The target is a heavy-metal-associated domain-containing protein from Cytophagales, possibly a single domain of it.

Target sequence: MERTEATIEALQLKVKGMSCQAGCANGIDNMLKQQDGIVKSTTTFDSGTSEIQYDKSKISEKEIIGLIEKRGFKAELKKEGK

Starting nanobody (VHH), numbered sequentially along the chain: QVQLVESGGGLVQAGGSLRLSCAASRSDYRLFSVGWYRQAPGKQRELVADILFFGDTNYADSVKGRFTIARDNAKNTAYLQMNSLKPEDTAVYYCNADLFGRPDGGLWGQGTQVTVSS

The two are predicted to dock like this:
């Protein structure tokens, strides 16, 4: 495969309420990888951020924020890119 | 077929500097996360530094304050600026990067030799 479709985008979220890398941050990544449309995510406790590559034809940034907030954290858009 | 291309290695005196570059061989493949690793003879490959797409960085303790990872997304290139080099920095340095839309791990470069003489 040469190149993916133009529907693949990245976003960076600020995530508040995490207490550690292993339980909270890794838990967010494990949950996100189960969602259709998430290509990859890296959630980092020390920086309080989640960087997510996703297919916007399958899942929206609002849905991604909602999933993280459903687990008990606060999430807000910090940056987005194509 | 896309490959990662490393450059900038060489021989340098202790205290000197080198700048390594990593780029995809095809411009239509975008770098997502990028990391630099190194392997000295007889040792396991170790992470030196990495940088996420939006610029968040992480460094091995042994290089903090001396090395700086950076990226230029417009040029689809990542850089490792290595200052205050020490003989123990001598290793083959490898770039590893994820590409947009490819979930199955990143690509590795061929490696570039860095040799620091005392």
């Amino acid at each position: 495969m040469e190149r993916t479709e133009a529907t693949i985008e990245a976003l960076q979220l600020k995530v508040k309420g995490m207490s550690c890398q292993a339980g909270c941050a890794n838990g967010i990544d494990n949950m996100l990888k189960q969602q259709d449309g998430i290509v990859k995510s890296t959630t980092t406790f020390d920086s309080g951020t989640s960087e997510i590559q996703y297919d916007k034809s399958k899942i929206s940034e609002k849905e991604i924020i909602g999933l993280i907030e459903k687990r008990g954290f606060k999430a807000e858009l910090k940056k987005e890119g194509k | 077929q896309v490959q990662l291309v490393e450059s900038g290695g060489g021989l340098v005196q202790a205290g000197g500097s080198l700048r390594l570059s990593c780029a995809a061989s095809r411009s239509d493949y975008r770098l997502f996360s990028v990391g630099w690793y190194r392997q000295a003879p007889g040792k396991q490959r170790e992470l030196v530094a990495d940088i996420l797409f939006f610029g968040d960085t992480n460094y091995a303790d042994s290089v903090k304050g001396r090395f700086t990872i950076a990226r230029d997304n417009a040029k689809n290139t990542a850089y490792l600026q290595m200052n205050s080099l020490k003989p123990e920095d001598t290793a083959v340095y490898y770039c590893n990067a994820d590409l947009f839309g490819r979930p199955d791990g990143g690509l590795w470069g061929q490696g570039t030799q860095v040799t620091v003489s005392s």

All structures and binding outcomes described here are computed rather than measured.

## Trial 1: F100P

Binder Phe100, in CDR3, rests against target Ala10 and Gln53. With F100P, predicted binding is sharply reduced. The variant has no reliable placement on the target. Proline removes the aromatic surface and constrains the backbone, and either change could unsettle the loop.

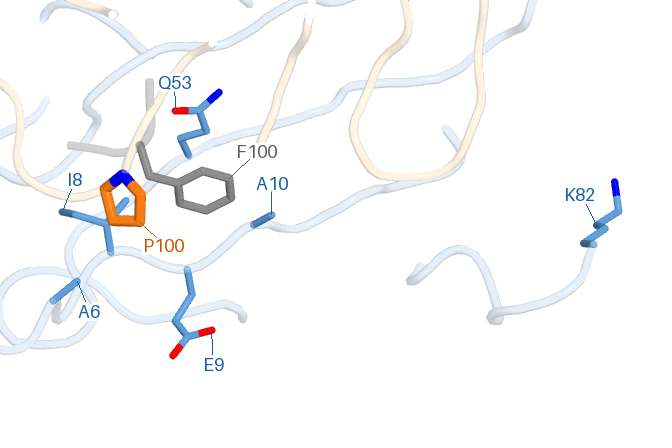
F100P near target Ala10 and Gln53, with the old side chain in gray, the new one in orange and target residues in blue. The close-ups each come from a single predicted structure, whose polar contacts are dashed; only those that persist from model to model count as bonds in the text.

## Trial 2: F100W and R102Y

F100W enlarges the same ring, while R102Y replaces a CDR3 arginine that only grazes target Gln53. The pair is expected to help, and this design becomes the parent. Trp100 keeps the phenylalanine's contacts and adds target Ile8, Glu9 and Lys82, while Tyr102 lies against target Met1 and Arg3. Broader coverage probably explains the gain, though this trial cannot apportion it.

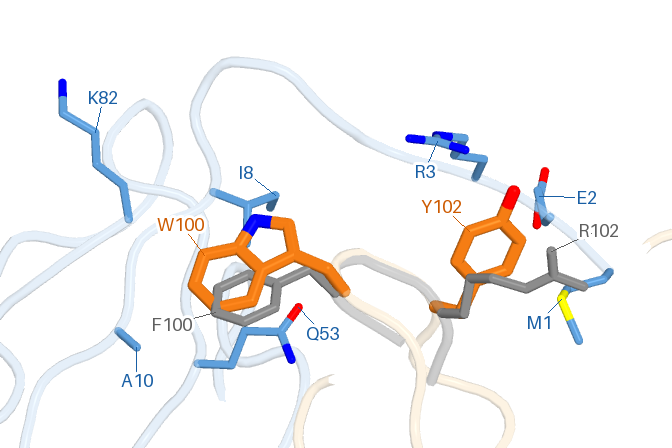
F100W and R102Y with target Met1, Arg3, Ile8, Ala10, Gln53 and Lys82.

## Trial 3: L52G and Y102L

Binder Leu52, in CDR2, contacts target Thr42 and Glu51, and Tyr102 contacts target Met1 and Arg3. When L52G and Y102L are combined, the modelled interaction gets much weaker. No dependable pose emerges. Glycine removes a side chain and leucine an aromatic face, so lost packing at either site could be responsible.

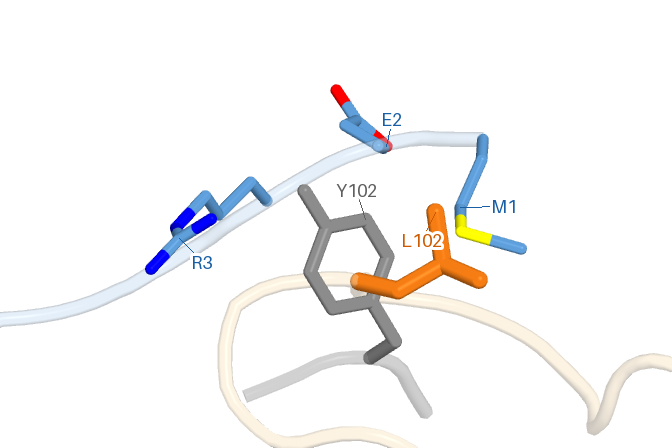
Y102L, overlaid on the parent's pose, beside target Met1, Glu2 and Arg3.

## Trial 4: P103R

P103R replaces a CDR3 proline that sits against target Val39. Predicted binding is improved, and the mutation is carried forward. Arg103 retains that contact and donates hydrogen bonds to the backbone of target Lys33 and Ile38. Its reach and positive charge may suit the carbonyl oxygens there, and removing proline may also relax the loop.

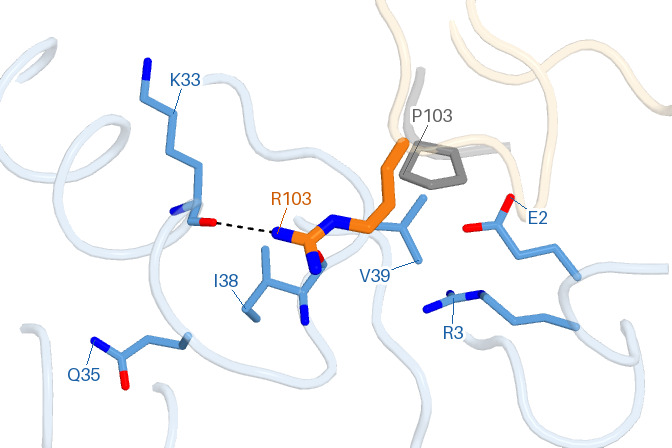
P103R near target Lys33, Ile38 and Val39.

## Trial 5: F32Y

Binder Phe32, in CDR1, lies against target Ala10, Glu51 and Gln53, and F32Y adds a hydroxyl to its ring. This is expected to hurt considerably. The variant cannot be placed with confidence. The hydroxyl may be awkward to accommodate in this parent, but there are no contacts from which to judge.

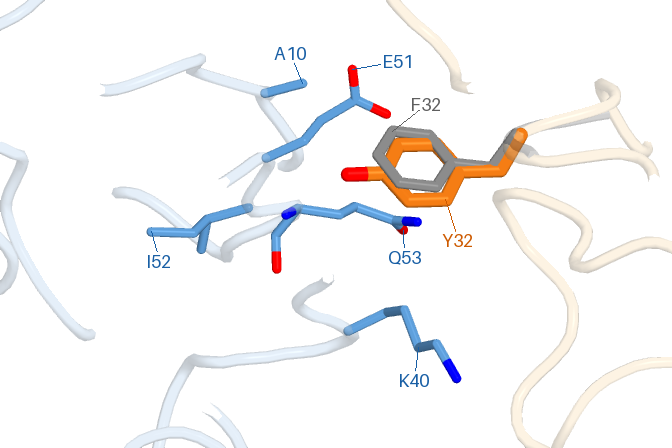
F32Y, overlaid on the parent's pose, among target Ala10, Lys40, Glu51 and Gln53.

## Trial 6: R30K

R30K keeps the charge of a CDR1 residue that only brushes target Glu5 and Lys82. Predicted binding is greatly reduced. Lys30 makes no lasting contact with the target. Elsewhere, binder Arg103 loses its hydrogen bond to target Ile38, and binder Tyr102 settles against target Met1. These modest shifts do not explain so large a drop, although arginine might support the loop's shape.

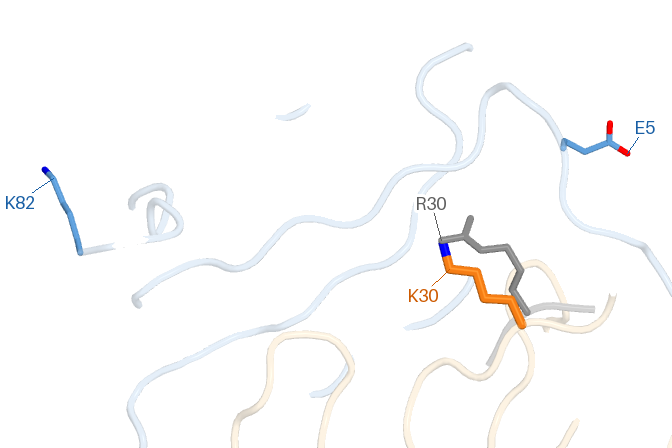
R30K near target Glu5 and Lys82.

## Trial 7: R103K

Binder Arg103 contacts target Val39 and bonds to the backbone of target Lys33 and Ile38. After R103K, predicted binding is essentially unchanged, and the parent keeps arginine. Lys103 only skims target Ile38 and Val39. The arginine's hydrogen bonds therefore seem dispensable, and its advantage over proline may come from shared properties such as charge or flexibility.

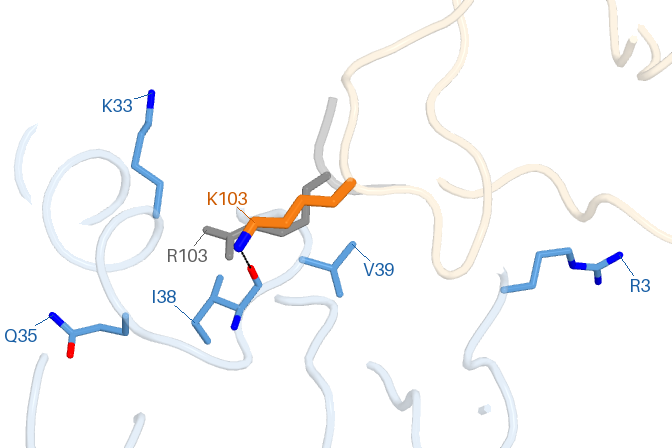
R103K with target Lys33, Ile38 and Val39.

## Trial 8: L52H

L52H puts a polar ring in place of the binder leucine that meets target Thr42 and Glu51. The modelled interaction gets weaker. His52 makes only faint contact with both, and nearby binder Phe54 loses touch with target Gly81. A branched aliphatic side chain probably fits better against the threonine methyl group and the carbon stem of the glutamate.

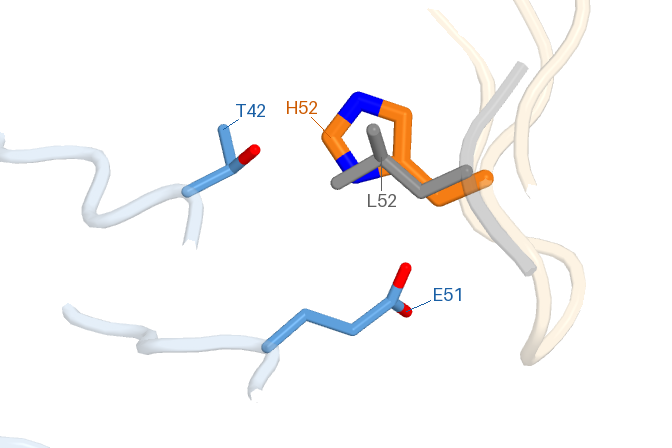
L52H beside target Thr42 and Glu51.

## Trial 9: W100F

In the current parent, Trp100 spans target Glu5, Ile8, Glu9, Ala10, Gln53 and Lys82. W100F restores the original residue and is expected to hurt. Phe100 reaches only Ile8, Ala10 and Gln53 of that patch. This reversal isolates a contribution from tryptophan, most likely through its larger ring surface.

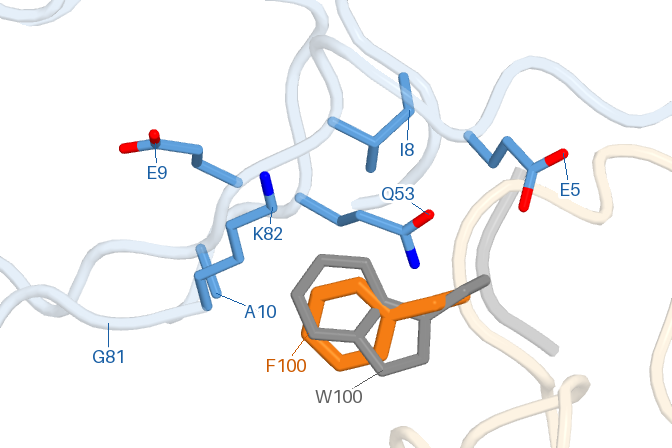
W100F among target Glu5, Ile8, Glu9, Ala10, Gln53 and Lys82.

## Trial 10: F32Y and L52M

F32Y, at the ring touching target Ala10, Glu51 and Gln53, is paired with L52M, at the leucine touching target Thr42 and Glu51. Predicted binding is strongly reduced. Met52 keeps the leucine's partners, while Tyr32 trades target Ala10 for Lys40 and hydrogen bonds to Glu51.

However, binder Phe54 loses target Lys79 and Gly81, and binder Trp100 loses target Lys82. Poorer contact with the target's C-terminal end may outweigh the new bond. Since F32Y alone is similarly costly, methionine cannot be singled out.

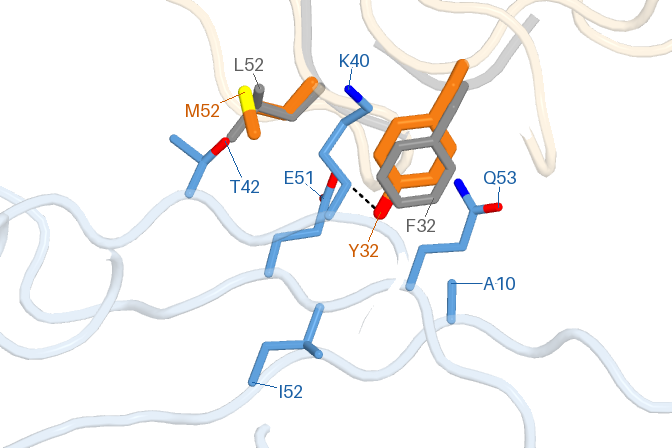
F32Y and L52M with target Ala10, Lys40, Thr42, Glu51 and Gln53.

## Trial 11: Y29D and F32Y

Y29D changes a CDR1 tyrosine with no persistent target contact, and F32Y again alters the ring against target Ala10, Glu51 and Gln53. The modelled interaction gets stronger, and both mutations enter the parent. Asp29 forms a salt bridge with target Arg3. Tyr32 contacts target Lys40 and Gln53 and hydrogen bonds to Glu51.

This variant differs from that of trial 5 only at position 29, so Y29D makes the difference when Tyr32 is present. The salt bridge may steady CDR1 in a position that suits the hydroxyl. Y29D is not tested alone on the same parent, which leaves the value of Tyr32 open.

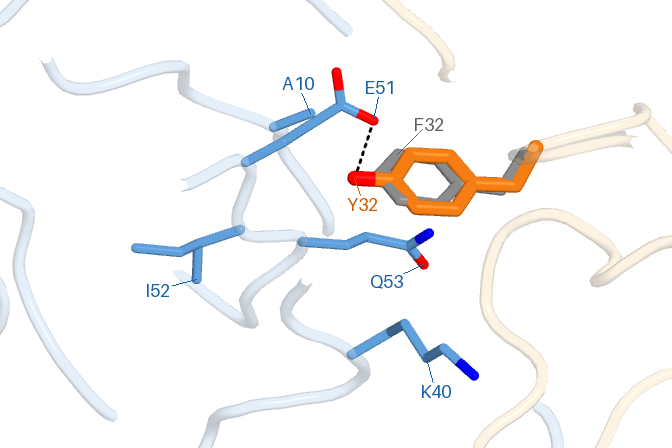
F32Y among target Ala10, Lys40, Glu51 and Gln53.

## Trial 12: F54W

Binder Phe54, in CDR2, nestles among target Ala10, Leu11, Gln12, Glu51, Lys79, Glu80 and Gly81, and its backbone hydrogen bonds to Glu51. Enlarging it through F54W is expected to hurt substantially. No convincing pose is found. Phenylalanine probably fills this site already, leaving little room for an indole.

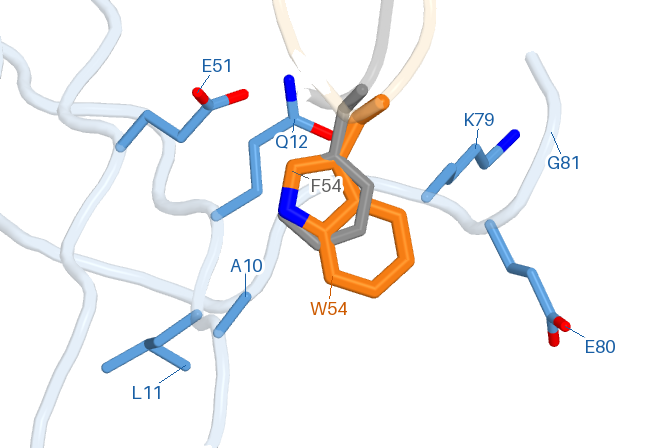
F54W surrounded by target Ala10, Leu11, Gln12, Glu51, Lys79, Glu80 and Gly81.

## Trial 13: W100K

W100K puts a flexible, charged chain in place of the binder ring covering target Ile8, Glu9, Ala10, Gln53 and Lys82. Predicted binding is markedly reduced. The position of the binder becomes uncertain. Lysine presumably cannot replace a flat surface over Ile8 and Ala10, even with acidic residues nearby.

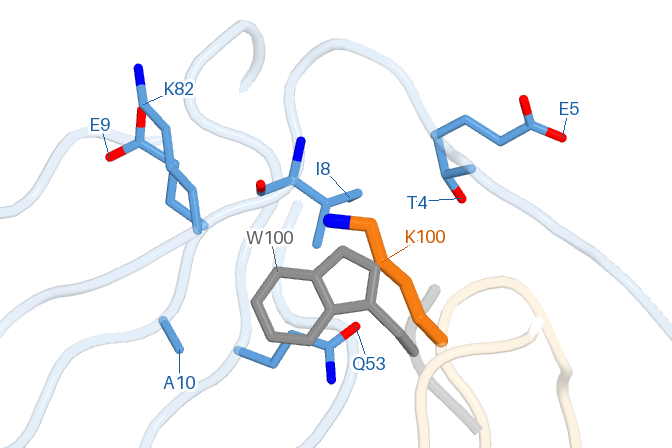
W100K, overlaid on the parent's pose, near target Ile8, Glu9, Ala10, Gln53 and Lys82.

## Trial 14: R26H and R30S

In CDR1, Arg26 has no stable target contact and Arg30 only glances off target Lys82. With R26H and R30S, the modelled interaction gets far weaker. The variant lacks a trustworthy pose, and the sparse original contacts do not explain why. Together with trial 6, this suggests an indirect role for Arg30, though R26H may also contribute.

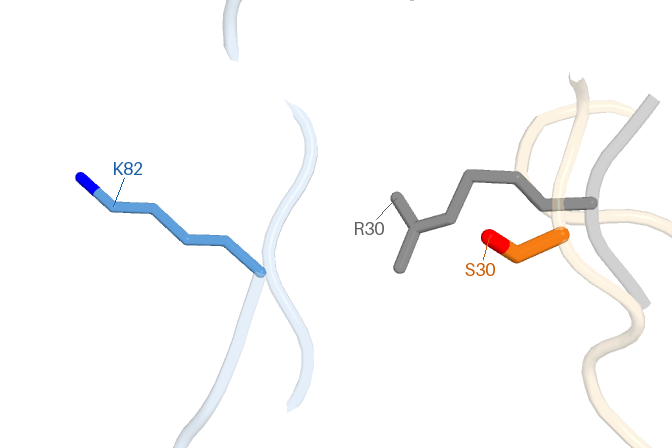
R30S, overlaid on the parent's pose, near target Lys82.

## Trial 15: Y32F and R103A

Y32F removes the hydroxyl from a binder ring that contacts target Lys40 and Gln53 and bonds to Glu51. R103A shortens a side chain now resting only on target Val39. The combination is expected to hurt. Phe32 contacts target Ala10 and Gln53 without the hydrogen bond, and Ala103 scarcely reaches Val39. Either loss could account for the decline.

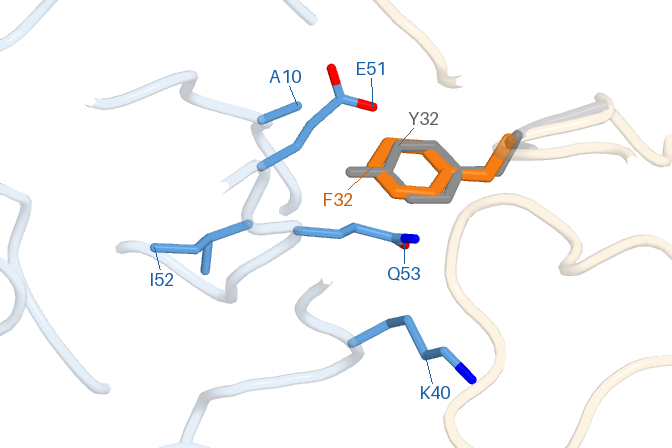
Y32F with target Ala10, Lys40, Glu51 and Gln53.

## Trial 16: G101D

Binder Gly101, in CDR3, hydrogen bonds through its backbone to target Gln53. With G101D, predicted binding is severely reduced. The backbones of binder residues 100 and 101 now bond to target Thr4. Binder Trp100 leaves target Gln53, and binder Phe53 leaves target Ala10. Binder Asp104 gains a hydrogen bond to the backbone of target Glu2 but comes close to its like charge. Adding a side chain apparently pulls the loop toward the target's N-terminus at the expense of the central contacts.

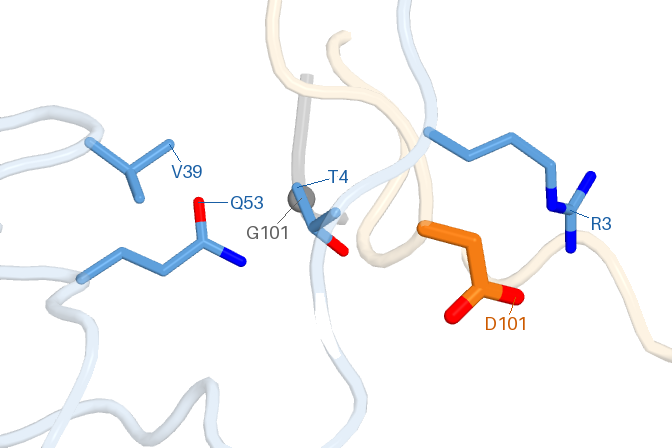
G101D with target Arg3, Thr4, Val39 and Gln53.

## Final design

The best design overall comes from trial 11 and carries Y29D, F32Y, F100W, R102Y and P103R. Its predicted binding is greatly improved over the start, and its interface is modelled with confidence.

Final sequence: QVQLVESGGGLVQAGGSLRLSCAASRSDDRLYSVGWYRQAPGKQRELVADILFFGDTNYADSVKGRFTIARDNAKNTAYLQMNSLKPEDTAVYYCNADLWGYRDGGLWGQGTQVTVSS

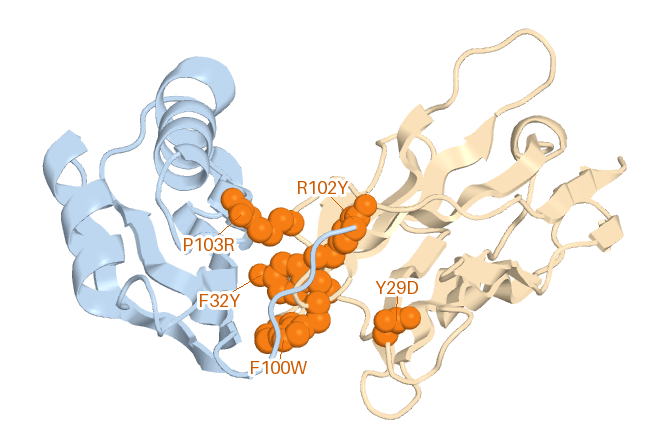
The final complex, with the target in pale blue, the binder in pale orange and side chains that differ from the start as orange spheres.

## What the predictions favor

The predictions favor aromatic side chains sized to their sites on the target's strands. Binder position 100 prefers tryptophan across target Ile8, Glu9, Ala10, Gln53 and Lys82, whereas position 54 prefers phenylalanine between target residues 10–12 and 79–81. Leucine at binder position 52 suits target Thr42 and Glu51, and glycine at 101 preserves the backbone bond to target Gln53.

Around this core, the favored design pairs binder Asp29 with target Arg3 and binder Tyr32 with target Glu51, and Tyr32 is favorable only alongside Asp29. Binder Tyr102 covers target Met1, while either arginine or lysine serves at 103, near target Val39. Binder Phe53 also bonds through its backbone to target Glu51, Asp56 bonds to target Gln12, and Asp98 forms a salt bridge with target Lys40, although these binder positions remain untested.

The predictions argue against proline or lysine at binder position 100, tryptophan at 54, histidine at 52 and aspartate at 101. They also favor keeping binder Arg30, despite how little of the target it touches.